The surface this nanobody covers on a bacterial acyl carrier protein is built from helices and the loops between them. It has a hydrophobic middle, with a cluster of acidic side chains along one edge and an asparagine and an arginine along another.

Target sequence: MTTPQYDAIFQKVEVLLKEYAPQPVPIQEDTELINDLGFDSLRVMEMLEEVEDAFDITYPLNDLSNLRTVKDFISQIQHIIEKS

Starting nanobody: DVQLVESGGGLVQPGGSLRLSCAASGRTVSTQYMGWFRQAPGKAREFVVAIMLSGRTQDAVSLEGRFTISRDNAKNTVYLQINSLRPEDTAVYYCASFTIRIDPDGNIILAYDYWGQGTLVTVSS

Predicted complex (target, then binder):
Amino acid sequence: MTTPQYDAIFQKVEVLLKEYAPQPVPIQEDTELINDLGFDSLRVMEMLEEVEDAFDITYPLNDLSNLRTVKDFISQIQHIIEKS
Amino acid sequence: DVQLVESGGGLVQPGGSLRLSCAASGRTVSTQYMGWFRQAPGKAREFVVAIMLSGRTQDAVSLEGRFTISRDNAKNTVYLQINSLRPEDTAVYYCASFTIRIDPDGNIILAYDYWGQGTLVTVSS
């Protein structure tokens, strides 16, 4: 069971991912940013900037190596919001 | 082909301020993560501040907001404003550029591709 905050973040991120992803695949929690959605390094940088603007956050550079799935991304965004 | 050249270092009094410059060539500062690091004598190089592509900044919490990064895209230059200088801020300050790389397994890697030669800031004790 996810939280209302998590679900709201997921909905916003899903819209952004669909807009920027090279591959038009369904967005689920286990969907991988690189291997499923086809993001390259430029697309990752662009998506990160959009997320920062959408949530008014700064995504720590040292946390990028932990990103693999959509769930990883949503969970980290939620964490950043909760600590700000 | 890419060069980062820091300038503006020198001897300053405690409580003073200093602005360092990092002029870039062969690479556009607005398309890279840019940042400042420092290395005090006998210590490891440590993160100071970074500027994201959006212009948002991150700083090391231990520096208590005394360090501010900015960029001037027209001059292809980033700056480090250092306020309320303390003797422990004595260090060589380095400008660096960062990139995101993706390895063959799909992992995201933060790479520190280019570094300047450094500029020395000495705060008198």

Residues are numbered sequentially along each chain, not by an antibody scheme. At the start, the binder's CDR2 loop faces the acidic edge, while CDR3 crosses the middle and reaches target Arg68. Each round alters the parent, the best design so far. All structures and changes in binding are computed predictions, and none has been checked by measurement.

## Round 1: T31G

Binder Thr31, in CDR1, only grazes target Met45. Once T31G is introduced, the predicted interaction stays about the same, and the parent is kept. Gly31 makes no lasting contact, so the threonine side chain probably contributes little.

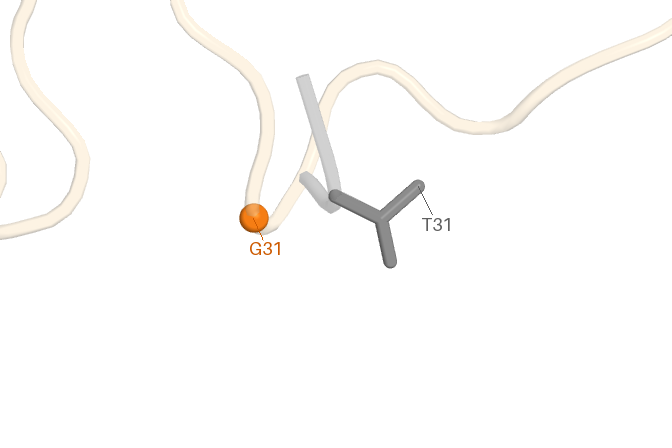
T31G, with the old side chain gray and the new one orange; target residues, blue in close-ups, are too distant to appear here. These views use one predicted model apiece and draw its polar contacts as dashes; some don't hold up in repeat predictions, and the text doesn't count them.

## Round 2: Y33F/G106T

Tyr33 in CDR1 rests on target Met45 and Leu61, and Gly106 in CDR3 brushes target Ile34, Asn35 and Arg68. The binder bearing Y33F/G106T is predicted to engage the target far less tightly than the parent does, and is dropped.

It cannot be placed reliably on the target. Removing a hydroxyl or restricting a flexible glycine could each be responsible, and the pair does not separate them.

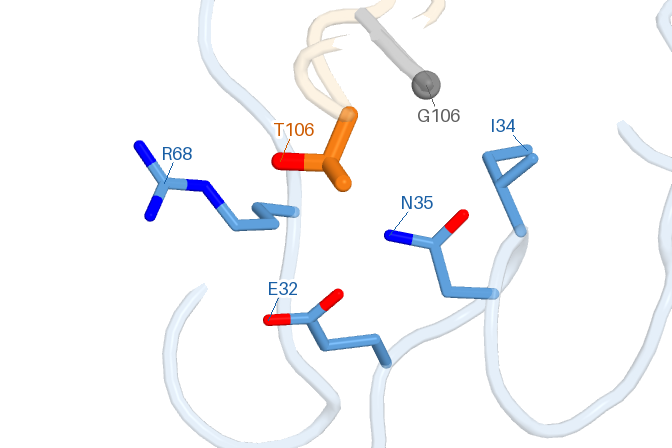
G106T beside target Glu32, Ile34, Asn35 and Arg68.

## Round 3: R101D

Arg101 lies in CDR3 and has no stable contact with the target. Computationally, the binder carrying R101D binds favorably compared with the parent, and it becomes the new parent.

Asp101 has no stable contact either, although binder Leu110 now packs against target Leu64. Direct contacts at position 101 do not explain the gain. Removing the long, charged arginine may let the loop settle differently.

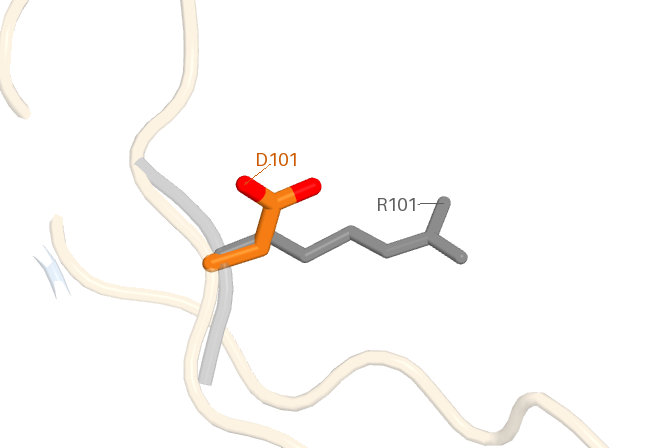
R101D, with no target residue near enough to draw.

## Round 4: Y33N/A111N

In this parent, Tyr33 leans on target Leu61, while Ala111 in CDR3 holds no steady contact. The Y33N/A111N variant is expected to show much stronger binding than the parent, and both substitutions are carried forward.

Neither asparagine touches the target consistently, but CDR2 rearranges its contacts. Binder Ser54 gains a hydrogen bond to target Glu49, and binder Arg56 adds packing and a salt bridge to the same glutamate. Arg56 gives up packing against target Glu52 and its bridge to target Asp56, and binder Leu53 leaves target Met45. The benefit is plausibly an indirect improvement in fit at the acidic edge, though neither substitution can be credited alone.

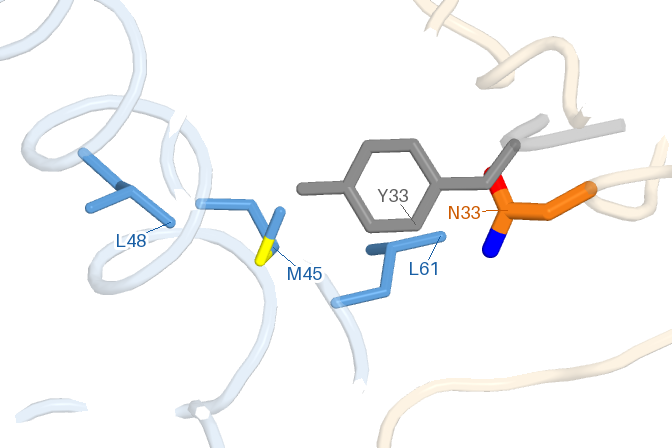
Y33N with target Met45, Leu48 and Leu61.

## Round 5: Q58I/N107D

Gln58 in CDR2 packs against target Thr58 and Leu61 and hydrogen-bonds to the target backbone at Tyr59 and Leu61. Asn107 in CDR3 hydrogen-bonds to target Arg68. The predicted effect of Q58I/N107D on affinity is strongly detrimental, so the parent stays.

The model yields no trustworthy pose. An isoleucine side chain cannot supply glutamine's hydrogen bonds, which is one likely cost, but the aspartate may also contribute.

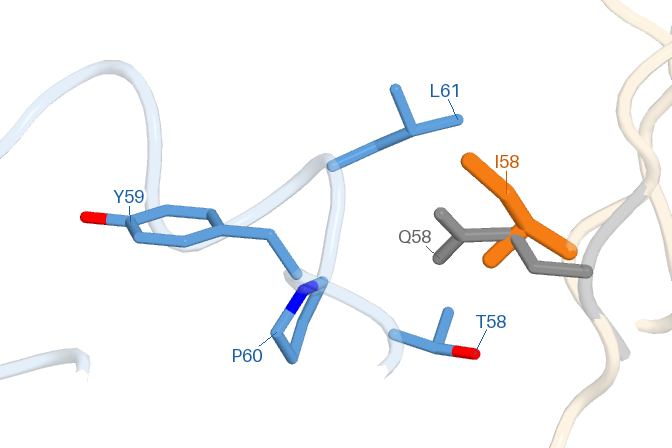
Q58I, with the variant laid onto the parent's pose, near target Thr58, Tyr59, Pro60 and Leu61.

## Round 6: R56K/I108S

Arg56 in CDR2 forms salt bridges with target Glu49, Glu52 and Asp53. Ile108 in CDR3 sits against target Val44, Leu64 and Leu67. Once R56K/I108S is introduced, the modelled interaction weakens sharply, and the pair is discarded.

No dependable pose is available to inspect. Lysine keeps the charge but lacks the broad guanidinium group that can span several carboxylates, and serine puts a small polar group on a hydrophobic patch. Either could account for the loss.

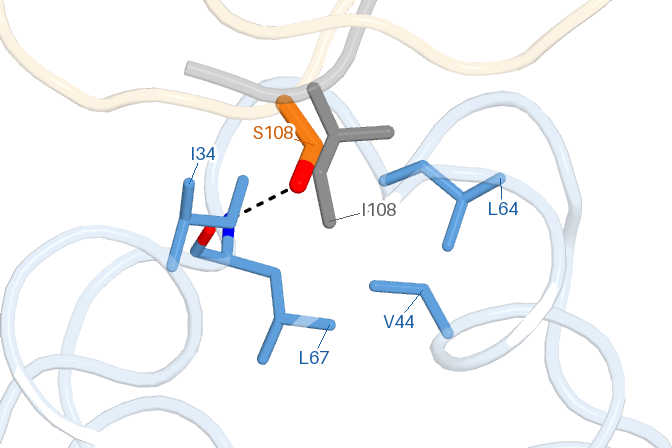
I108S with target Ile34, Val44, Leu64 and Leu67.

## Round 7: R56F

Here binder Arg56, which lies along target Glu49 and bridges the acidic cluster, changes alone. The binder bearing R56F is predicted to engage the target far less tightly than the parent, which is retained.

Phe56 packs against target Met45, Glu49 and Glu52. Nearby, binder Met52 moves from target Leu61 to Met45, and binder Gln58 gains a hydrogen bond to target Glu52. These contacts apparently cannot repay the lost salt bridges, since a neutral ring is a poor partner for carboxylates.

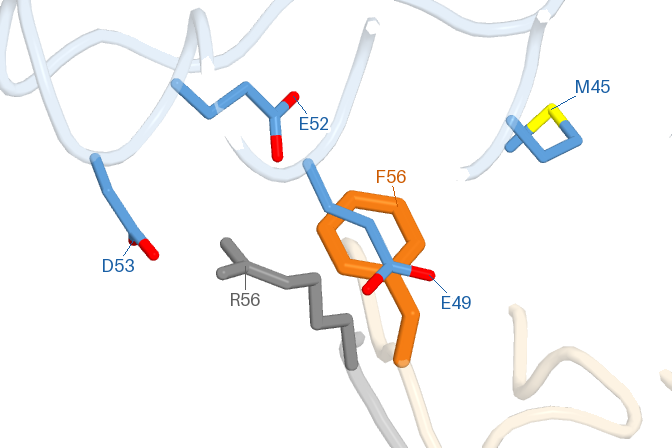
R56F among target Met45, Glu49, Glu52 and Asp53.

## Round 8: T28P/L110V

Thr28 in CDR1 has no persistent contact, whereas Leu110 in CDR3 rests on target Leu61 and Leu64. Computationally, the binder carrying T28P/L110V binds comparably to the parent and is not adopted.

Pro28 also stays clear of the target, and the shorter Val110 only skims the two leucines. Meanwhile, binder Arg56 gains a hydrogen bond to the backbone of target Glu49, and binder Ile100 packs against target Ser41, perhaps offsetting the looser fit.

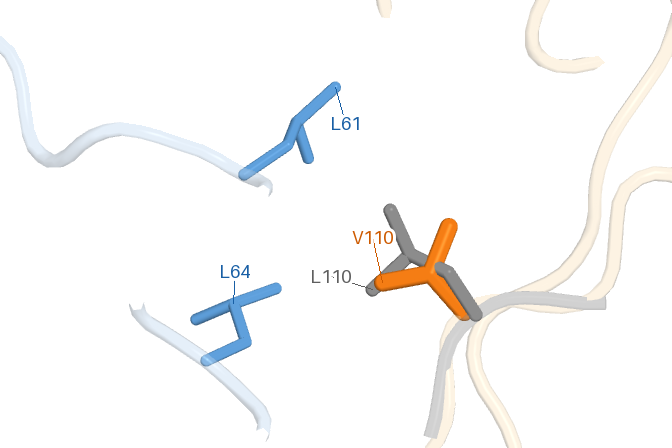
L110V beside target Leu61 and Leu64.

## Round 9: S54T

Ser54 in CDR2 hydrogen-bonds to target Glu49. The S54T variant is expected to show weaker binding than the parent, so serine stays.

Thr54 keeps the hydrogen bond and adds packing against Glu49, but binder Arg56 loses its salt bridge to that residue. The extra methyl group probably disturbs the way two binder side chains share one carboxylate.

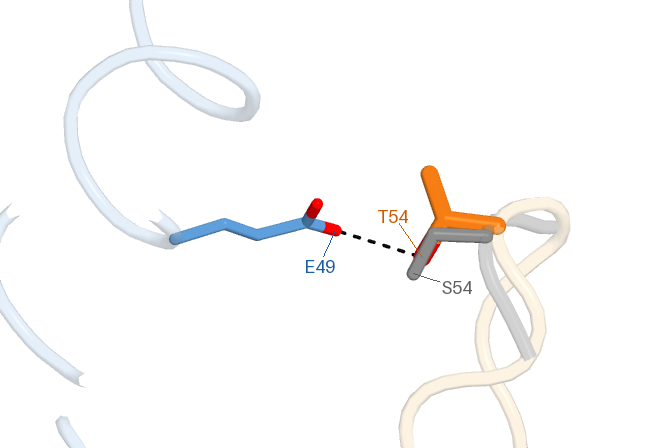
S54T next to target Glu49.

## Round 10: D101T

Binder Asp101 now lightly touches target Ser41. Essentially no effect on affinity is expected from D101T, and the parent is unchanged.

Thr101 touches Ser41 just as lightly, while binder Ile108 loses its packing against target Val44. Because a neutral residue serves about as well as aspartate, the gain in round 3 more likely comes from removing arginine than from adding a negative charge.

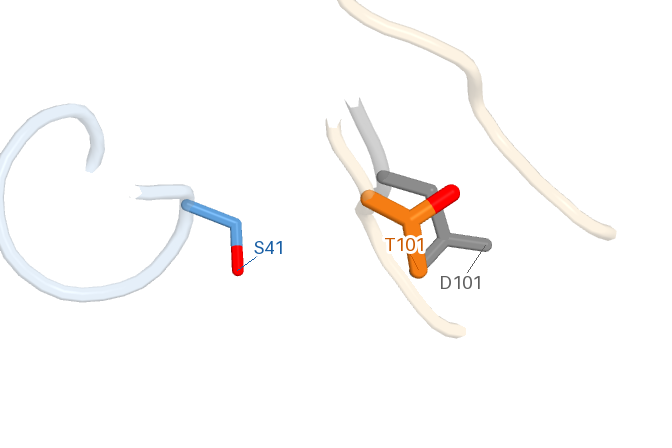
D101T near target Ser41.

## Round 11: M52I/I108V

Met52 in CDR2 contacts target Leu61, and binder Ile108 covers target Val44, Leu64 and Leu67. Once M52I/I108V is introduced, the computed interaction weakens, and the variant is set aside.

Ile52 still reaches Leu61, but Val108 retains only Leu64. Thinner coverage of the hydrophobic patch is the visible explanation, although a cost from the branched residue at position 52 cannot be excluded.

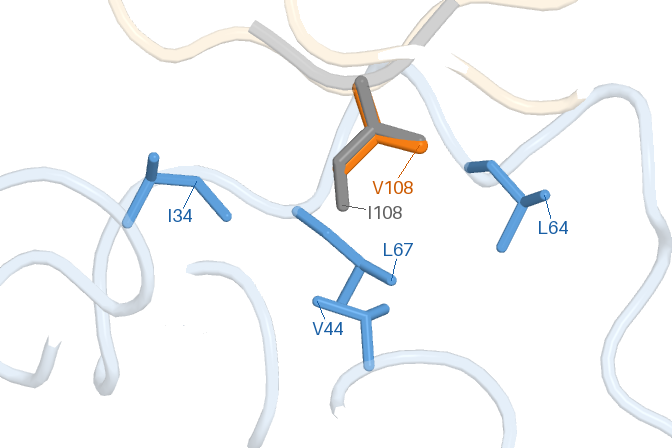
I108V with target Ile34, Val44, Leu64 and Leu67.

## Round 12: Q58K

Binder Gln58 lies against target Thr58 and Leu61 and bonds to the target backbone at Tyr59 and Leu61. The binder bearing Q58K is predicted to engage the target about as tightly as the parent does, so glutamine remains.

Lys58 keeps the Tyr59 bond and the Leu61 packing, and trades the other contacts for a salt bridge with target Glu52. Binder Phe47 also reaches Leu61, while binder Ile108 leaves target Val44. Gains and losses seem to cancel.

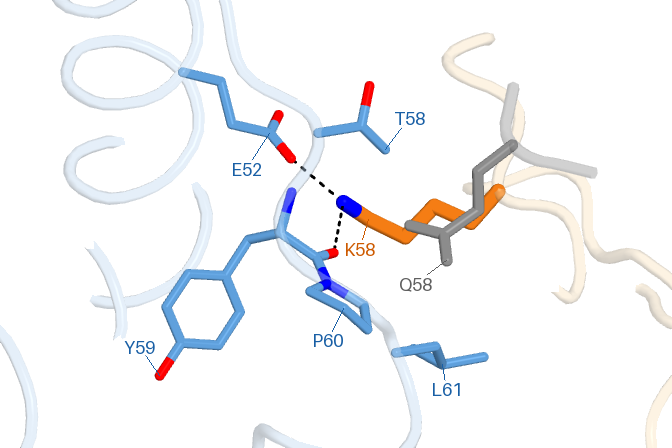
Q58K with target Glu52, Thr58, Tyr59, Pro60 and Leu61.

## Round 13: R56G/I108P

Binder Arg56 pairs with the target's acidic cluster, and binder Ile108 with target Val44, Leu64 and Leu67. Computationally, the binder carrying R56G/I108P binds very unfavorably compared with the parent and is not kept.

Its position on the target is too uncertain to read contacts from. Glycine cannot form salt bridges and proline may distort CDR3, but their shares of the loss are unknown.

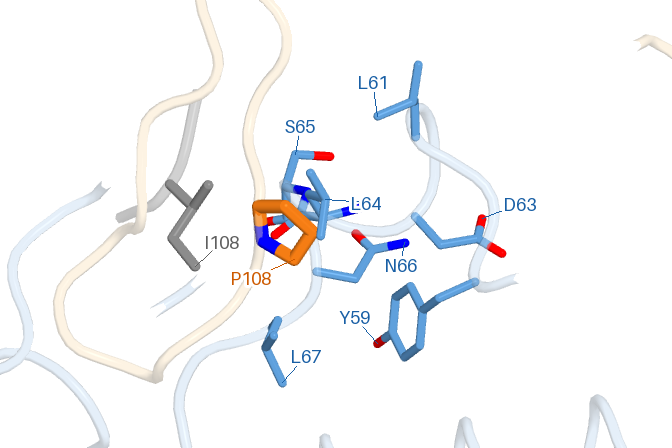
I108P, with the variant laid onto the parent's pose, near target residues including Leu61, Leu64 and Leu67.

## Round 14: S54T/G106N

Binder Ser54 bonds to target Glu49, and binder Gly106 sits just within reach of target Ile34, Asn35 and Arg68. The S54T/G106N variant is expected to bind more weakly than the parent, which stays.

Asn106 packs against Ile34 and Asn35 and hydrogen-bonds to the latter, while binder Asp105 loses its own bond there. Binder Ile102 and Leu110 each shed some packing. Thr54 contacts Glu49 as in round 9, where it is unfavorable alone, so Asn106 need not be at fault.

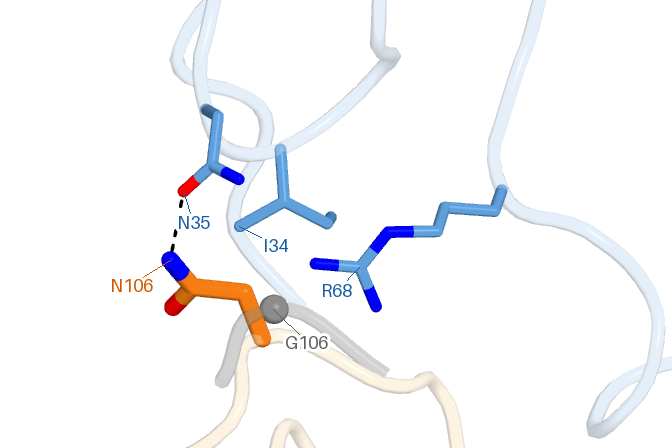
G106N beside target Ile34, Asn35 and Arg68.

## Round 15: D105G/G106Y

Asp105 in CDR3 makes backbone hydrogen bonds to target Asn35 and Arg68, and its neighbour Gly106 grazes those residues and target Ile34. The predicted effect of D105G/G106Y on affinity is negligible, and the parent is retained.

Gly105 keeps only the bond to Arg68, and Tyr106 lies against Ile34 and Asn35. This edge seems to have room for a large ring, at least beside a glycine, without a net reward.

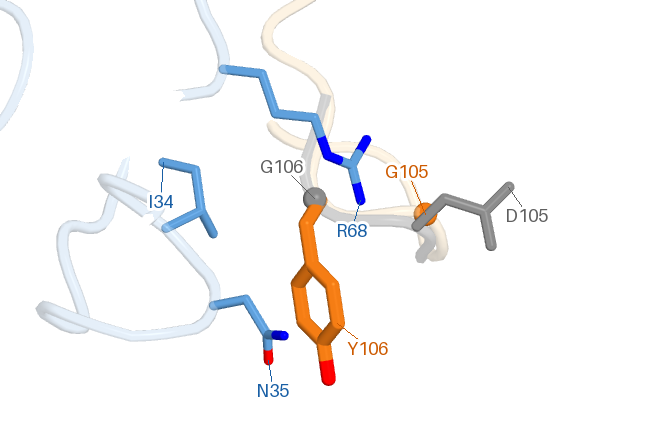
D105G/G106Y with target Ile34, Asn35 and Arg68.

## Round 16: I102A

Ile102 in CDR3 nestles against target Ile34, Asp40 and Ser41. Once I102A is introduced, the predicted interaction weakens greatly, so isoleucine stays.

Ala102 reaches only Ile34. Despite some new packing elsewhere, binder Asp105 loses its bonds to target Asn35 and Arg68, and binder Asn107 loses its bond to Arg68. The isoleucine probably both fills space and positions the loop for those hydrogen bonds.

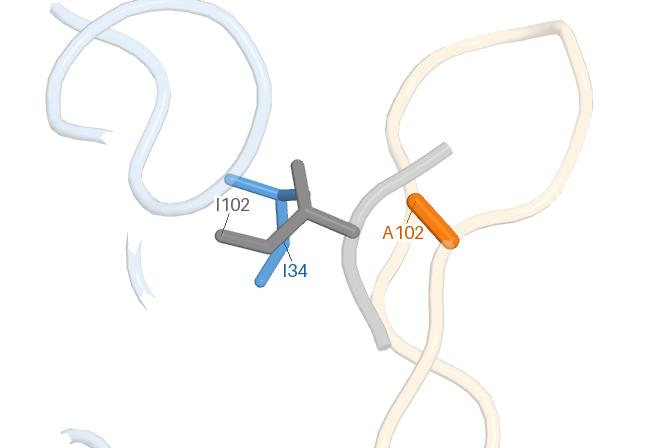
I102A, with the parent laid onto the variant's pose, beside target Ile34.

## Round 17: R56W

Binder Arg56 offers its positive charge to target Glu49, Glu52 and Asp53. The binder bearing R56W is predicted to engage the target far less tightly than the parent does, and is dropped.

Trp56 spreads over target Met45, Leu48, Glu49, Glu52 and Leu61 and hydrogen-bonds to Glu52, while binder Met52 again shifts from Leu61 to Met45. As with phenylalanine, broader packing appears unable to replace charge pairing.

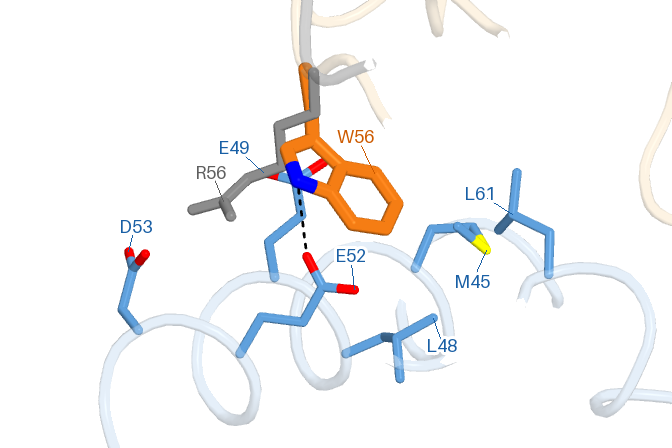
R56W among target Met45, Leu48, Glu49, Glu52, Asp53 and Leu61.

## What the target wants

The best design is the parent formed in round 4, which carries Y33N/R101D/A111N. It is predicted to bind far better than the starting nanobody, and its interface is modelled with moderate confidence.

Final sequence: DVQLVESGGGLVQPGGSLRLSCAASGRTVSTQNMGWFRQAPGKAREFVVAIMLSGRTQDAVSLEGRFTISRDNAKNTVYLQINSLRPEDTAVYYCASFTIDIDPDGNIILNYDYWGQGTLVTVSS

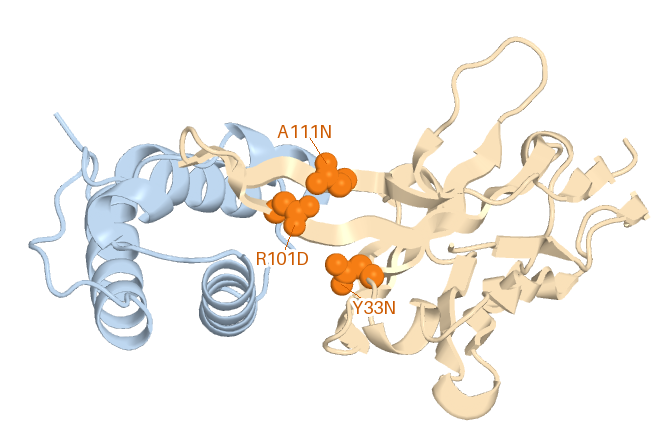
The final complex, with the target pale blue, the binder pale orange and side chains that differ from the start as orange spheres.

At the acidic edge, the predictions favor arginine at binder position 56, bridging target Glu49, Glu52 and Asp53, with a small serine at 54 sharing Glu49. Binder position 58 suits a long polar side chain, glutamine or lysine, that can bond to the target backbone.

In CDR3 they favor full-sized hydrophobic side chains: Ile102 against target Ile34, Asp40 and Ser41, and Ile108 against target Val44, Leu64 and Leu67, although position 108 is tested only in paired substitutions. Binder Met52, Phe98 and Leu110 gather around target Leu61, and binder Asp105 and Asn107 hydrogen-bond to target Arg68.

The predictions disfavor aromatic rings at binder position 56, threonine at 54, arginine at 101, and smaller residues at 102 and probably 108. Extra contacts alone are no sign of improvement. The favored substitutions hardly touch the target, and they seem to help by letting the residues that do touch it sit better.